The starting design is an antibody Fv set against a bacterial PIN domain-containing protein.

Target: MKIVFDTNVLISAFIAIGPSKDVFEYVVENHDVILSPYILKELREKLLRKLGFSREEYKEIEEILTGSVVISIEESGKAPNFSDKKDLPVLDLCISVEADLLITGDKQIQKLKRIGQTKVVSPSEFWNVEKEWL

Starting design: VH: QVQLQQSGPELVKPGASVKISCKASGYNFSRSRLSWVKQRPGEGPEWIGRIVPKFGKSSSTGKFKDKATLTADKSSNTAYIHLSSLTSEDSAVYFCARYVNSNSADYWGQGTTLTVSS VL: DIQMTQSPASLSASVGEAVTITCRLSENVNGYLAWYQQKQGKSPQLLVYRISSLAEGVPSRFSGSGSGTQFSLKINSLQPEDFGTYYCQHSNGGPWTFGGGTKLEIK

Backbone model:
């Protein structure tokens, strides 16, 4: 599957022992994780500026990501109309790469259920999708 | 260095059961998906199902739902297929294969020939 | 279920020739199409994954291409070791579907 993570799920995967970390570690070994320069920039800004990570700590995360994920620069321009404009780039990425899943904790995005062919799930809901395909 | 070593050939009677093993090495067996494939003589490969050893959870096609049971032993890095109520239709070569993120198999076991003969 | 039509079913060609095998699907594969070579009595071996990526150790005379629902495997400058049966394969994360196969004989 082609799987997109939103920035906050990525942050949770790297700062905590919990559902987002388990999902990310499994997905990078078993699926294609696709990110955009927008998501990477937002991740970097939040880790360094809001969460106070050192440059060394961020570099470790950056090395894991660049060794594990696909970076897409494609833009579809077809993202659905959505009230939170900050979310439009992640929705557009899902459409442009024809993602199978978007993994997000954002309840407003989860209410969409789907974005074109992309199914929207929480980190905990991911395991139900993976088990259904098993 | 990745290897999938399958158990040897089986000759069994109709109505019997058989268990074929696939021992994995050289990669993270627990977190990697593994598929089983059936191939009858002169036919193409037919996907039976897959297992994710981390969950002990398997999935198979409806054709194989009551025929095949897929299991894994994480402590020995070994996957198993248990075939029951054998008929001549079950005579085939059975392969295990490592399931990668491209939804394809980059490493295959050598195959196990099952012959069901009266 | 996805329908896969592989053509031709059999092919004879001489060493040094170029051959093309085609796989057509009833729906979009979303980038997950693979090609395998199988020698008689052996397991399948991965040649191409994600439509056009060569598996490790596969000679550059092999190439995959295609988009949408139609895909091809091309072998340039056919070698004696290329004799065997070729299969296309797809999965969107669920069941694997294989094409009917193409038996390649070296003339």
């Amino acid at each position: 599957m082609k799987i997109v993570f939103d920035t906050n799920v990525l942050i949770s995967a790297f700062i905590a022992i919990g559902p987002s970390k388990d999902v990310f570690e499994y997905v990078v070994e078993n699926h294609d994780v696709i990110l955009s320069p927008y998501i990477l920039k937002e991740l970097r800004e939040k880790l360094l500026r809001k969460l106070g990570f050192s440059r060394e700590e961020y570099k470790e995360i950056e090395e894991i990501l660049t060794g594990s994920v696909v970076i897409s620069i494609e833009e579809s321009g077809k993202a659905p109309n959505f009230s939170d404009k900050k979310d439009l780039p992640v929705l557009d990425l899902c459409i442009s790469v024809e993602a199978d899943l978007l993994i997000t904790g954002d309840k407003q995005i989860q209410k969409l259920k789907r974005i074109g062919q992309t199914k929207v799930v929480s980190p905990s809901e991911f395991w139900n999708v993976e088990k259904e395909w098993l | 260095q990745v290897q999938l070593q399958q158990s040897g050939p089986e000759l069994v009677k109709p109505g019997a059961s058989v268990k074929i093993s696939c021992k994995a090495s050289g990669y993270n067996f627990s977190r990697s998906r593994l598929s089983w494939v059936k191939q009858r003589p002169g036919e193409g490969p037919e996907w039976i199902g897959r297992i994710v050893p981390k969950f002990g959870k398997s999935s198979s096609t409806g054709k194989f739902k009551d025929k095949a049971t897929l299991t894994a032993d994480k402590s020995s890095n070994t996957a198993y297929i248990h075939l029951s109520s054998l008929t001549s239709e079950d005579s085939a070569v059975y392969f295990c294969a490592r399931y990668v993120n491209s939804n394809s198999a980059d490493y295959w076991g050598q195959g196990t020939t099952l012959t069901v003969s009266s | 279920d996805i329908q896969m039509t592989q053509s031709p079913a059999s092919l004879s060609a001489s060493v040094g020739e170029a051959v093309t095998i085609t796989c057509r699907l009833s729906e979009n594969v979303n980038g997950y199409l693979a090609w395998y070579q199988q020698k008689q009595g052996k397991s399948p071996q991965l040649l191409v994954y994600r439509i056009s990526s060569l598996a490790e150790g596969v000679p550059s005379r092999f190439s995959g291409s295609g988009s949408g629902t139609q895909f091809s495997l091309k072998i340039n400058s056919l070698q004696p070791e290329d004799f065997g049966t070729y299969y296309c394969q797809h999965s969107n994360g669920g069941p694997w579907t294989f094409g009917g196969g193409t038996k390649l004989e070296i003339k």

Numbering runs sequentially along each chain. The structures are computed, and so is every effect on binding; nothing has been measured.

Heavy-chain loops lie over the target's helical residues Y26, E29, N30 and W127 and its C-terminal W133 and L134. Light-chain loops cover the target's M1, K2 and strand residue D32.

We begin with heavy-chain N28S + light-chain N92D + light-chain G94N. The old residues only graze the target, at E29, M1 and W133. This design is a poorer predicted binder. It has no reliable pose, and we cannot single out an edit.

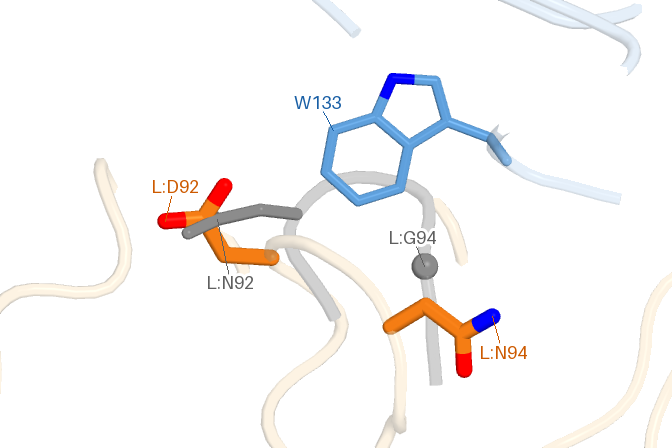
Light-chain N92D + G94N, overlaid on the earlier pose near target W133, with old side chains gray, new ones orange and target residues blue. Here and below, any dashes link polar atoms that lie close in one sampled model; the text goes by what most predictions agree on, which may be fewer bonds.

Light-chain Y32K replaces a CDR-L1 ring that packs against and hydrogen-bonds to target M1, K2 and D32. The result is a poorer predicted binder, with uncertain placement. Lysine could pair with target D32, but probably cannot replace the ring's packing.

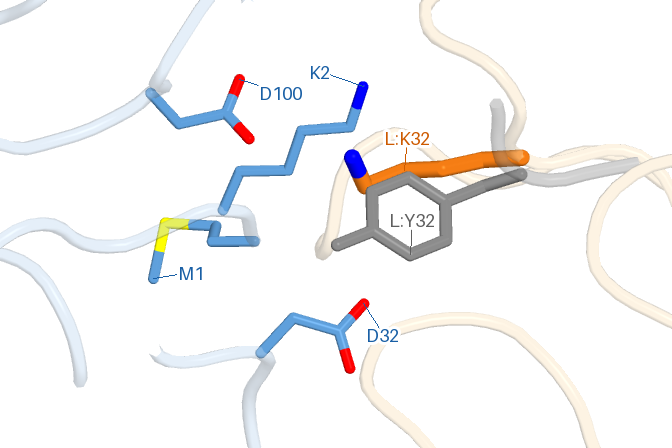
Light-chain Y32K, overlaid on the earlier pose with target M1, K2, D32 and D100.

Heavy-chain V52I lengthens a CDR-H2 residue resting on target Y26 and L134. This is a better predicted binder and becomes the running best. The isoleucine meets target K131, while heavy-chain W47 and light-chain P95 now pack against L134. The extra methyl group seems to reseat the target's tail.

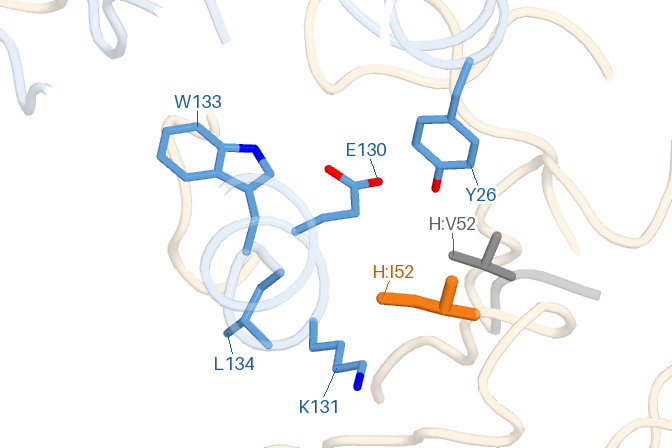
Heavy-chain V52I with target Y26, E130, K131, W133 and L134.

In CDR-H3, heavy-chain N101K changes a residue lying against target N30 and H31. It is about as good a predicted binder, so the running best stands. The lysine hydrogen-bonds to the backbone of target V28 and S68, and heavy-chain S102 bonds to target D32. However, heavy-chain R33 loses its salt bridge to target E130, perhaps cancelling those gains.

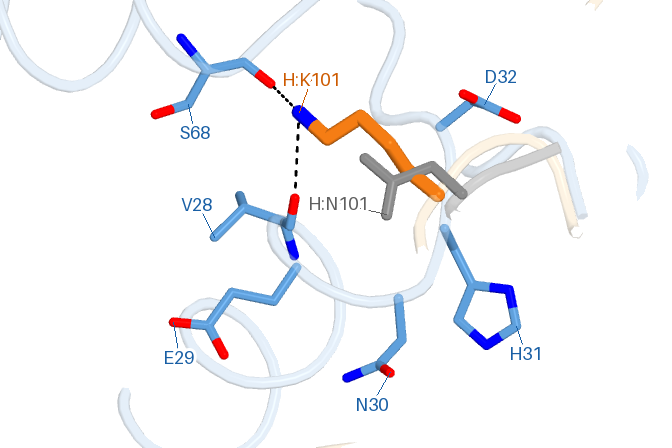
Heavy-chain N101K with target V28, E29, N30, H31, D32 and S68.

Heavy-chain K57D reverses a CDR-H2 charge that pairs with target E132, on a side chain that also touches K131. Predicted binding hardly moves, and the edit is set aside. The aspartate just brushes K131, suggesting that the salt bridge contributes little.

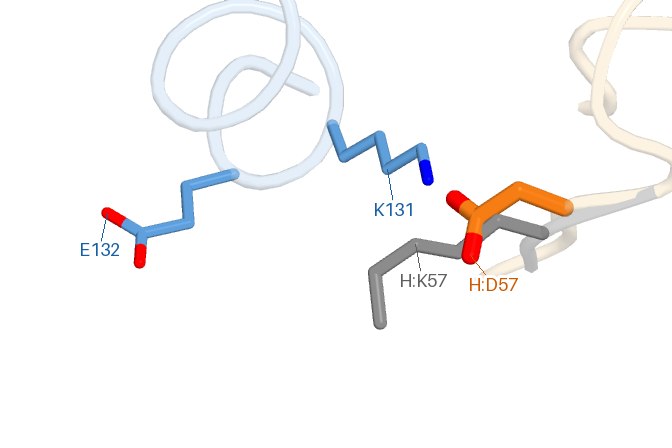
Heavy-chain K57D beside target K131 and E132.

Heavy-chain R33I takes out the CDR-H1 arginine that pairs with target E130, packs against W133 and hydrogen-bonds to the backbone of both. We get a far poorer predicted binder and no dependable pose. The likely reason is that isoleucine's side chain offers neither charge nor hydrogen bonds.

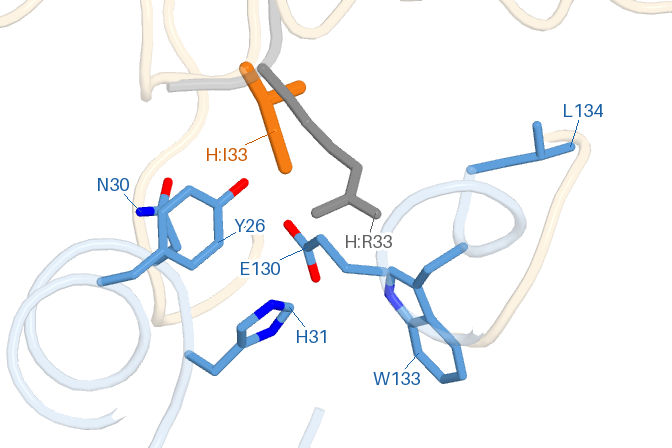
Heavy-chain R33I, overlaid on the earlier pose with target Y26, N30, E130 and W133.

Nearby, heavy-chain R31F replaces an arginine that touches target Y26, pairs with E29 and bonds through its backbone to N30. This design is a poorer predicted binder. The ring packs against E25 and Y26 and the backbone bond survives, but the salt bridge goes. A bulky aromatic may suit this acidic helix face badly.

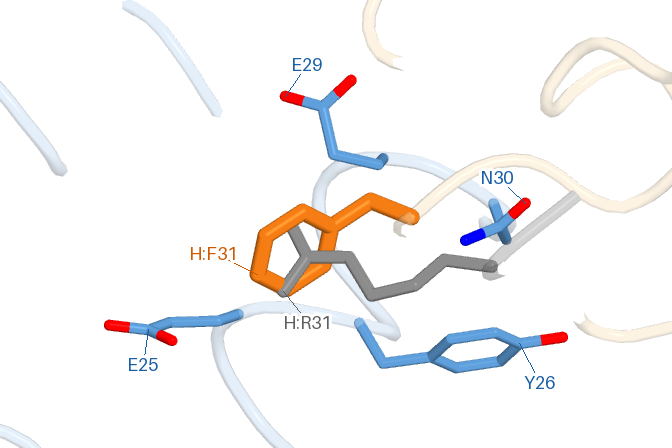
Heavy-chain R31F with target E25, Y26, E29 and N30.

Heavy-chain N103L alters a CDR-H3 residue that only skims target M1 and W133. It gives a much poorer predicted binder. Leucine skims the same residues, heavy-chain S102 gains a bond to target D32, and light-chain Y32 loses its packing against target K2. These small shifts do not explain the drop.

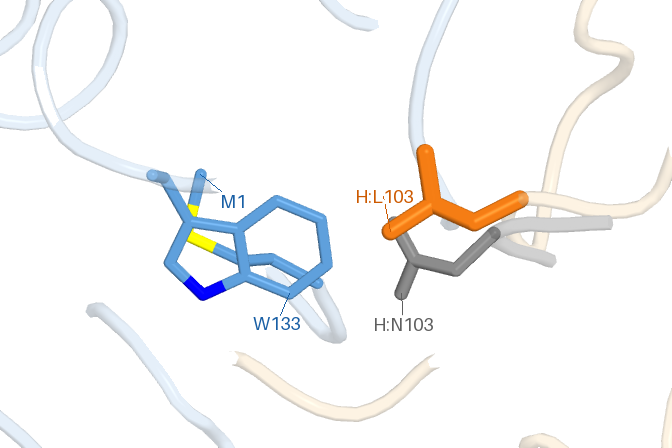
Heavy-chain N103L near target M1 and W133.

Light-chain G93Y adds a ring where CDR-L3 makes a backbone-to-backbone hydrogen bond with target L134. The design is a far poorer predicted binder, without a trustworthy pose. That close approach may depend on glycine's small size or flexibility.

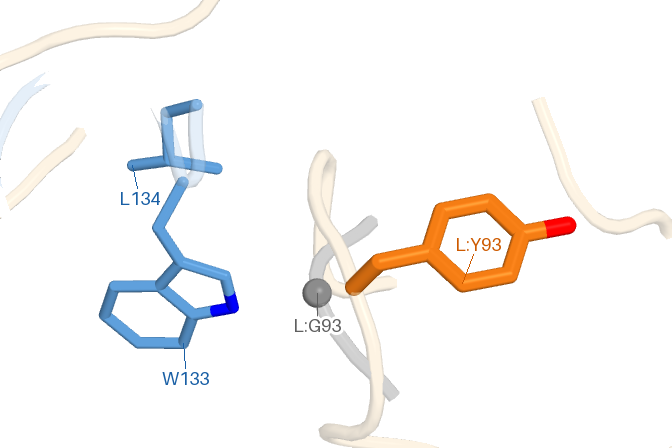
Light-chain G93Y near target W133 and L134.

Heavy-chain F55D changes a CDR-H2 residue packed against target W127 and K131. This makes a much poorer predicted binder, whose placement is unclear. A short, charged side chain presumably cannot cover the tryptophan and the lysine's hydrocarbon stem.

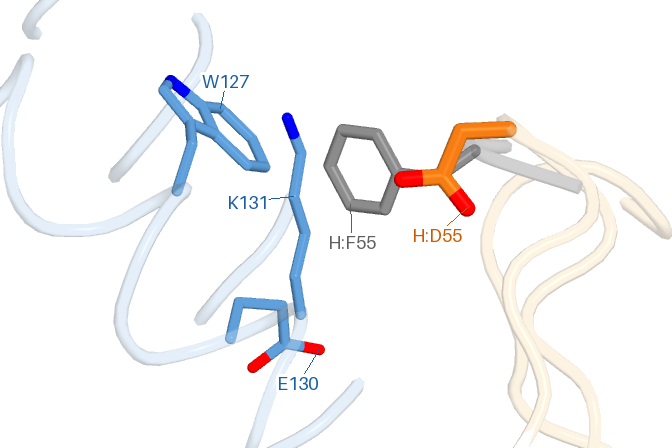
Heavy-chain F55D, overlaid on the earlier pose with target W127, E130 and K131.

Next comes heavy-chain K54L + heavy-chain Y99L + light-chain G93P. K54 lies against target Y26 and W127, while Y99 and G93 both hydrogen-bond to the backbone of target L134. The combination is a far poorer predicted binder with no convincing pose. Losing the glycine may matter again, but the effects cannot be separated.

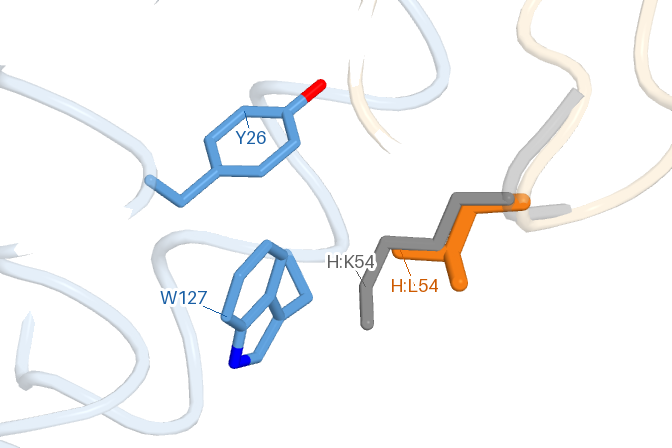
Heavy-chain K54L, overlaid on the earlier pose with target Y26 and W127.

Heavy-chain R31L + F55I + K57D revisits the residues facing target Y26, E29 and N30, then W127 and K131, then K131 and E132. Here we have a better predicted binder and a new running best. L31 packs against target E25 and keeps the backbone bond, I55 still covers W127 and K131, and D57 leans on K131. Heavy-chain K54 gains a salt bridge to target D22, while light-chain contacts with target M1 and K2 thin out. Compact aliphatic side chains may fit better here. K57D was neutral alone, but no edit can claim the gain.

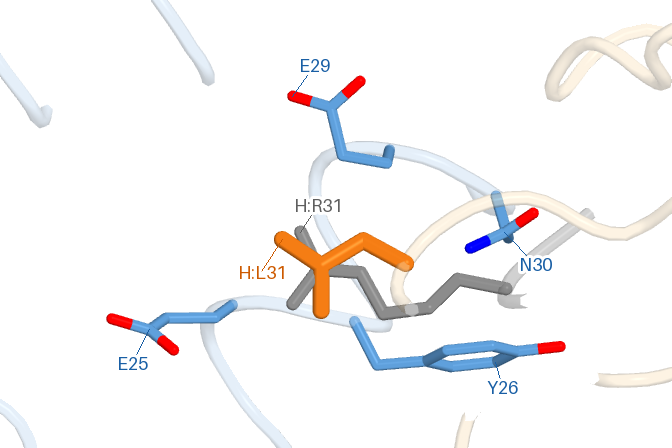
Heavy-chain R31L with target E25, Y26, E29 and N30.

Now take heavy-chain R33M + light-chain G94Y + light-chain P95Q. The arginine bonds to target N30 and E130, the glycine grazes L134, and the proline packs against it. This is a far poorer predicted binder. M33 touches target Y26 and N30, Y94 meets W133, and Q95 scarcely reaches L134. Losing the arginine's charge is a plausible cause, given R33I, though it is not isolated here.

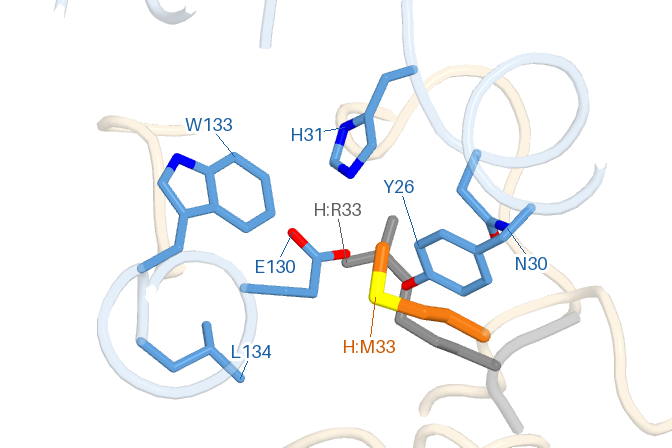
Heavy-chain R33M with target Y26, N30, E130 and W133.

In heavy-chain L31F + light-chain Y32N + light-chain G94Y, the old residues contact target E25 and N30, the M1 backbone and, faintly, L134. A poorer predicted binder results. F31 spreads over target D22, E25 and Y26, and Y94 meets W133, but N32 has no lasting contact. The salt bridge from heavy-chain R33 to target E130 disappears, as does packing around L134. Any of the edits could contribute.

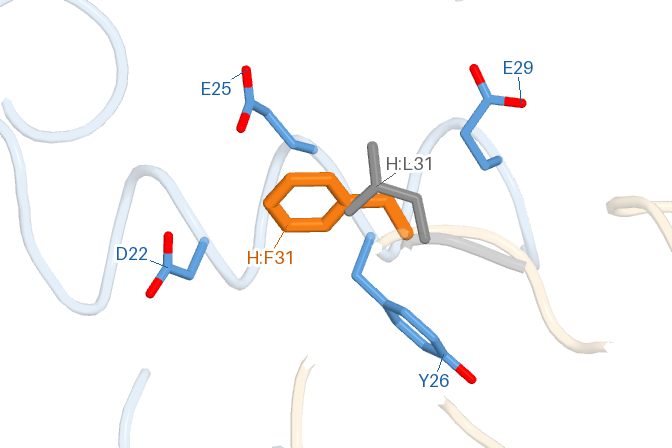
Heavy-chain L31F with target D22, E25, Y26 and E29.

Light-chain P95S replaces the CDR-L3 proline resting against target L134. The design is a better predicted binder and takes over as the running best. Serine hardly touches L134, but light-chain G94 gains a backbone-to-backbone bond with target W133. Heavy-chain R33 packs against W133 and trades a bond to the N30 backbone for one to L134's. A small, less rigid residue may let the loop settle against the tail.

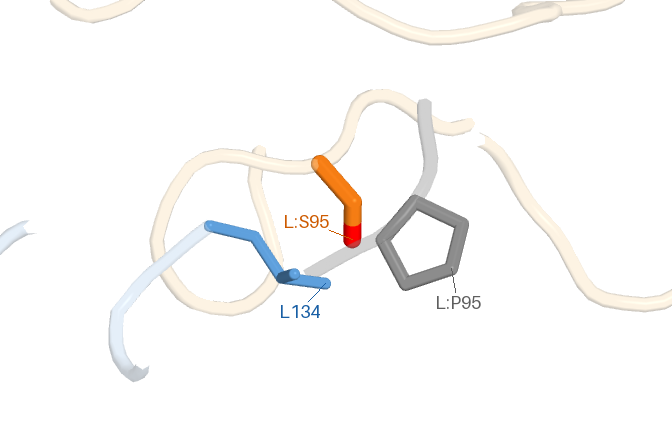
Light-chain P95S beside target L134.

That design is the overall best, carrying heavy-chain R31L + V52I + F55I + K57D and light-chain P95S. It is a far better predicted binder than the start, with a confidently modelled interface.

Final design: VH: QVQLQQSGPELVKPGASVKISCKASGYNFSLSRLSWVKQRPGEGPEWIGRIIPKIGDSSSTGKFKDKATLTADKSSNTAYIHLSSLTSEDSAVYFCARYVNSNSADYWGQGTTLTVSS VL: DIQMTQSPASLSASVGEAVTITCRLSENVNGYLAWYQQKQGKSPQLLVYRISSLAEGVPSRFSGSGSGTQFSLKINSLQPEDFGTYYCQHSNGGSWTFGGGTKLEIK

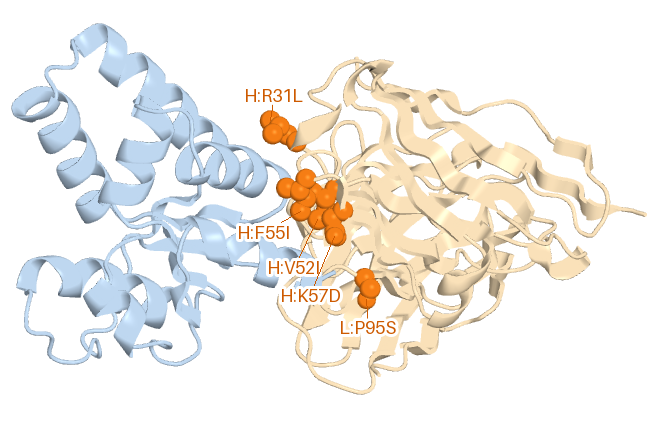
The final complex, with the target pale blue, the binder pale orange and changed side chains as orange spheres.

So what does this target want? On the heavy chain, the predictions favor arginine at 33, reaching target N30, E130, W133 and L134. They favor hydrophobic side chains at 52 and 55, over target Y26, W127 and K131, and leucine over phenylalanine at 31. The best model also has heavy-chain K54 pairing with target D22, R50 holding L134, and Y99 and N103 against W133. Heavy-chain 57 and 101 tolerate the charge changes tried.

On the light chain, the predictions favor Y32 and R50 at target D32, with glycines at 93 and 94 and serine at 95 beside the tail. They argue against removing heavy-chain R33, placing aspartate at heavy-chain 55 or leucine at heavy-chain 103, and crowding CDR-L3 with large side chains.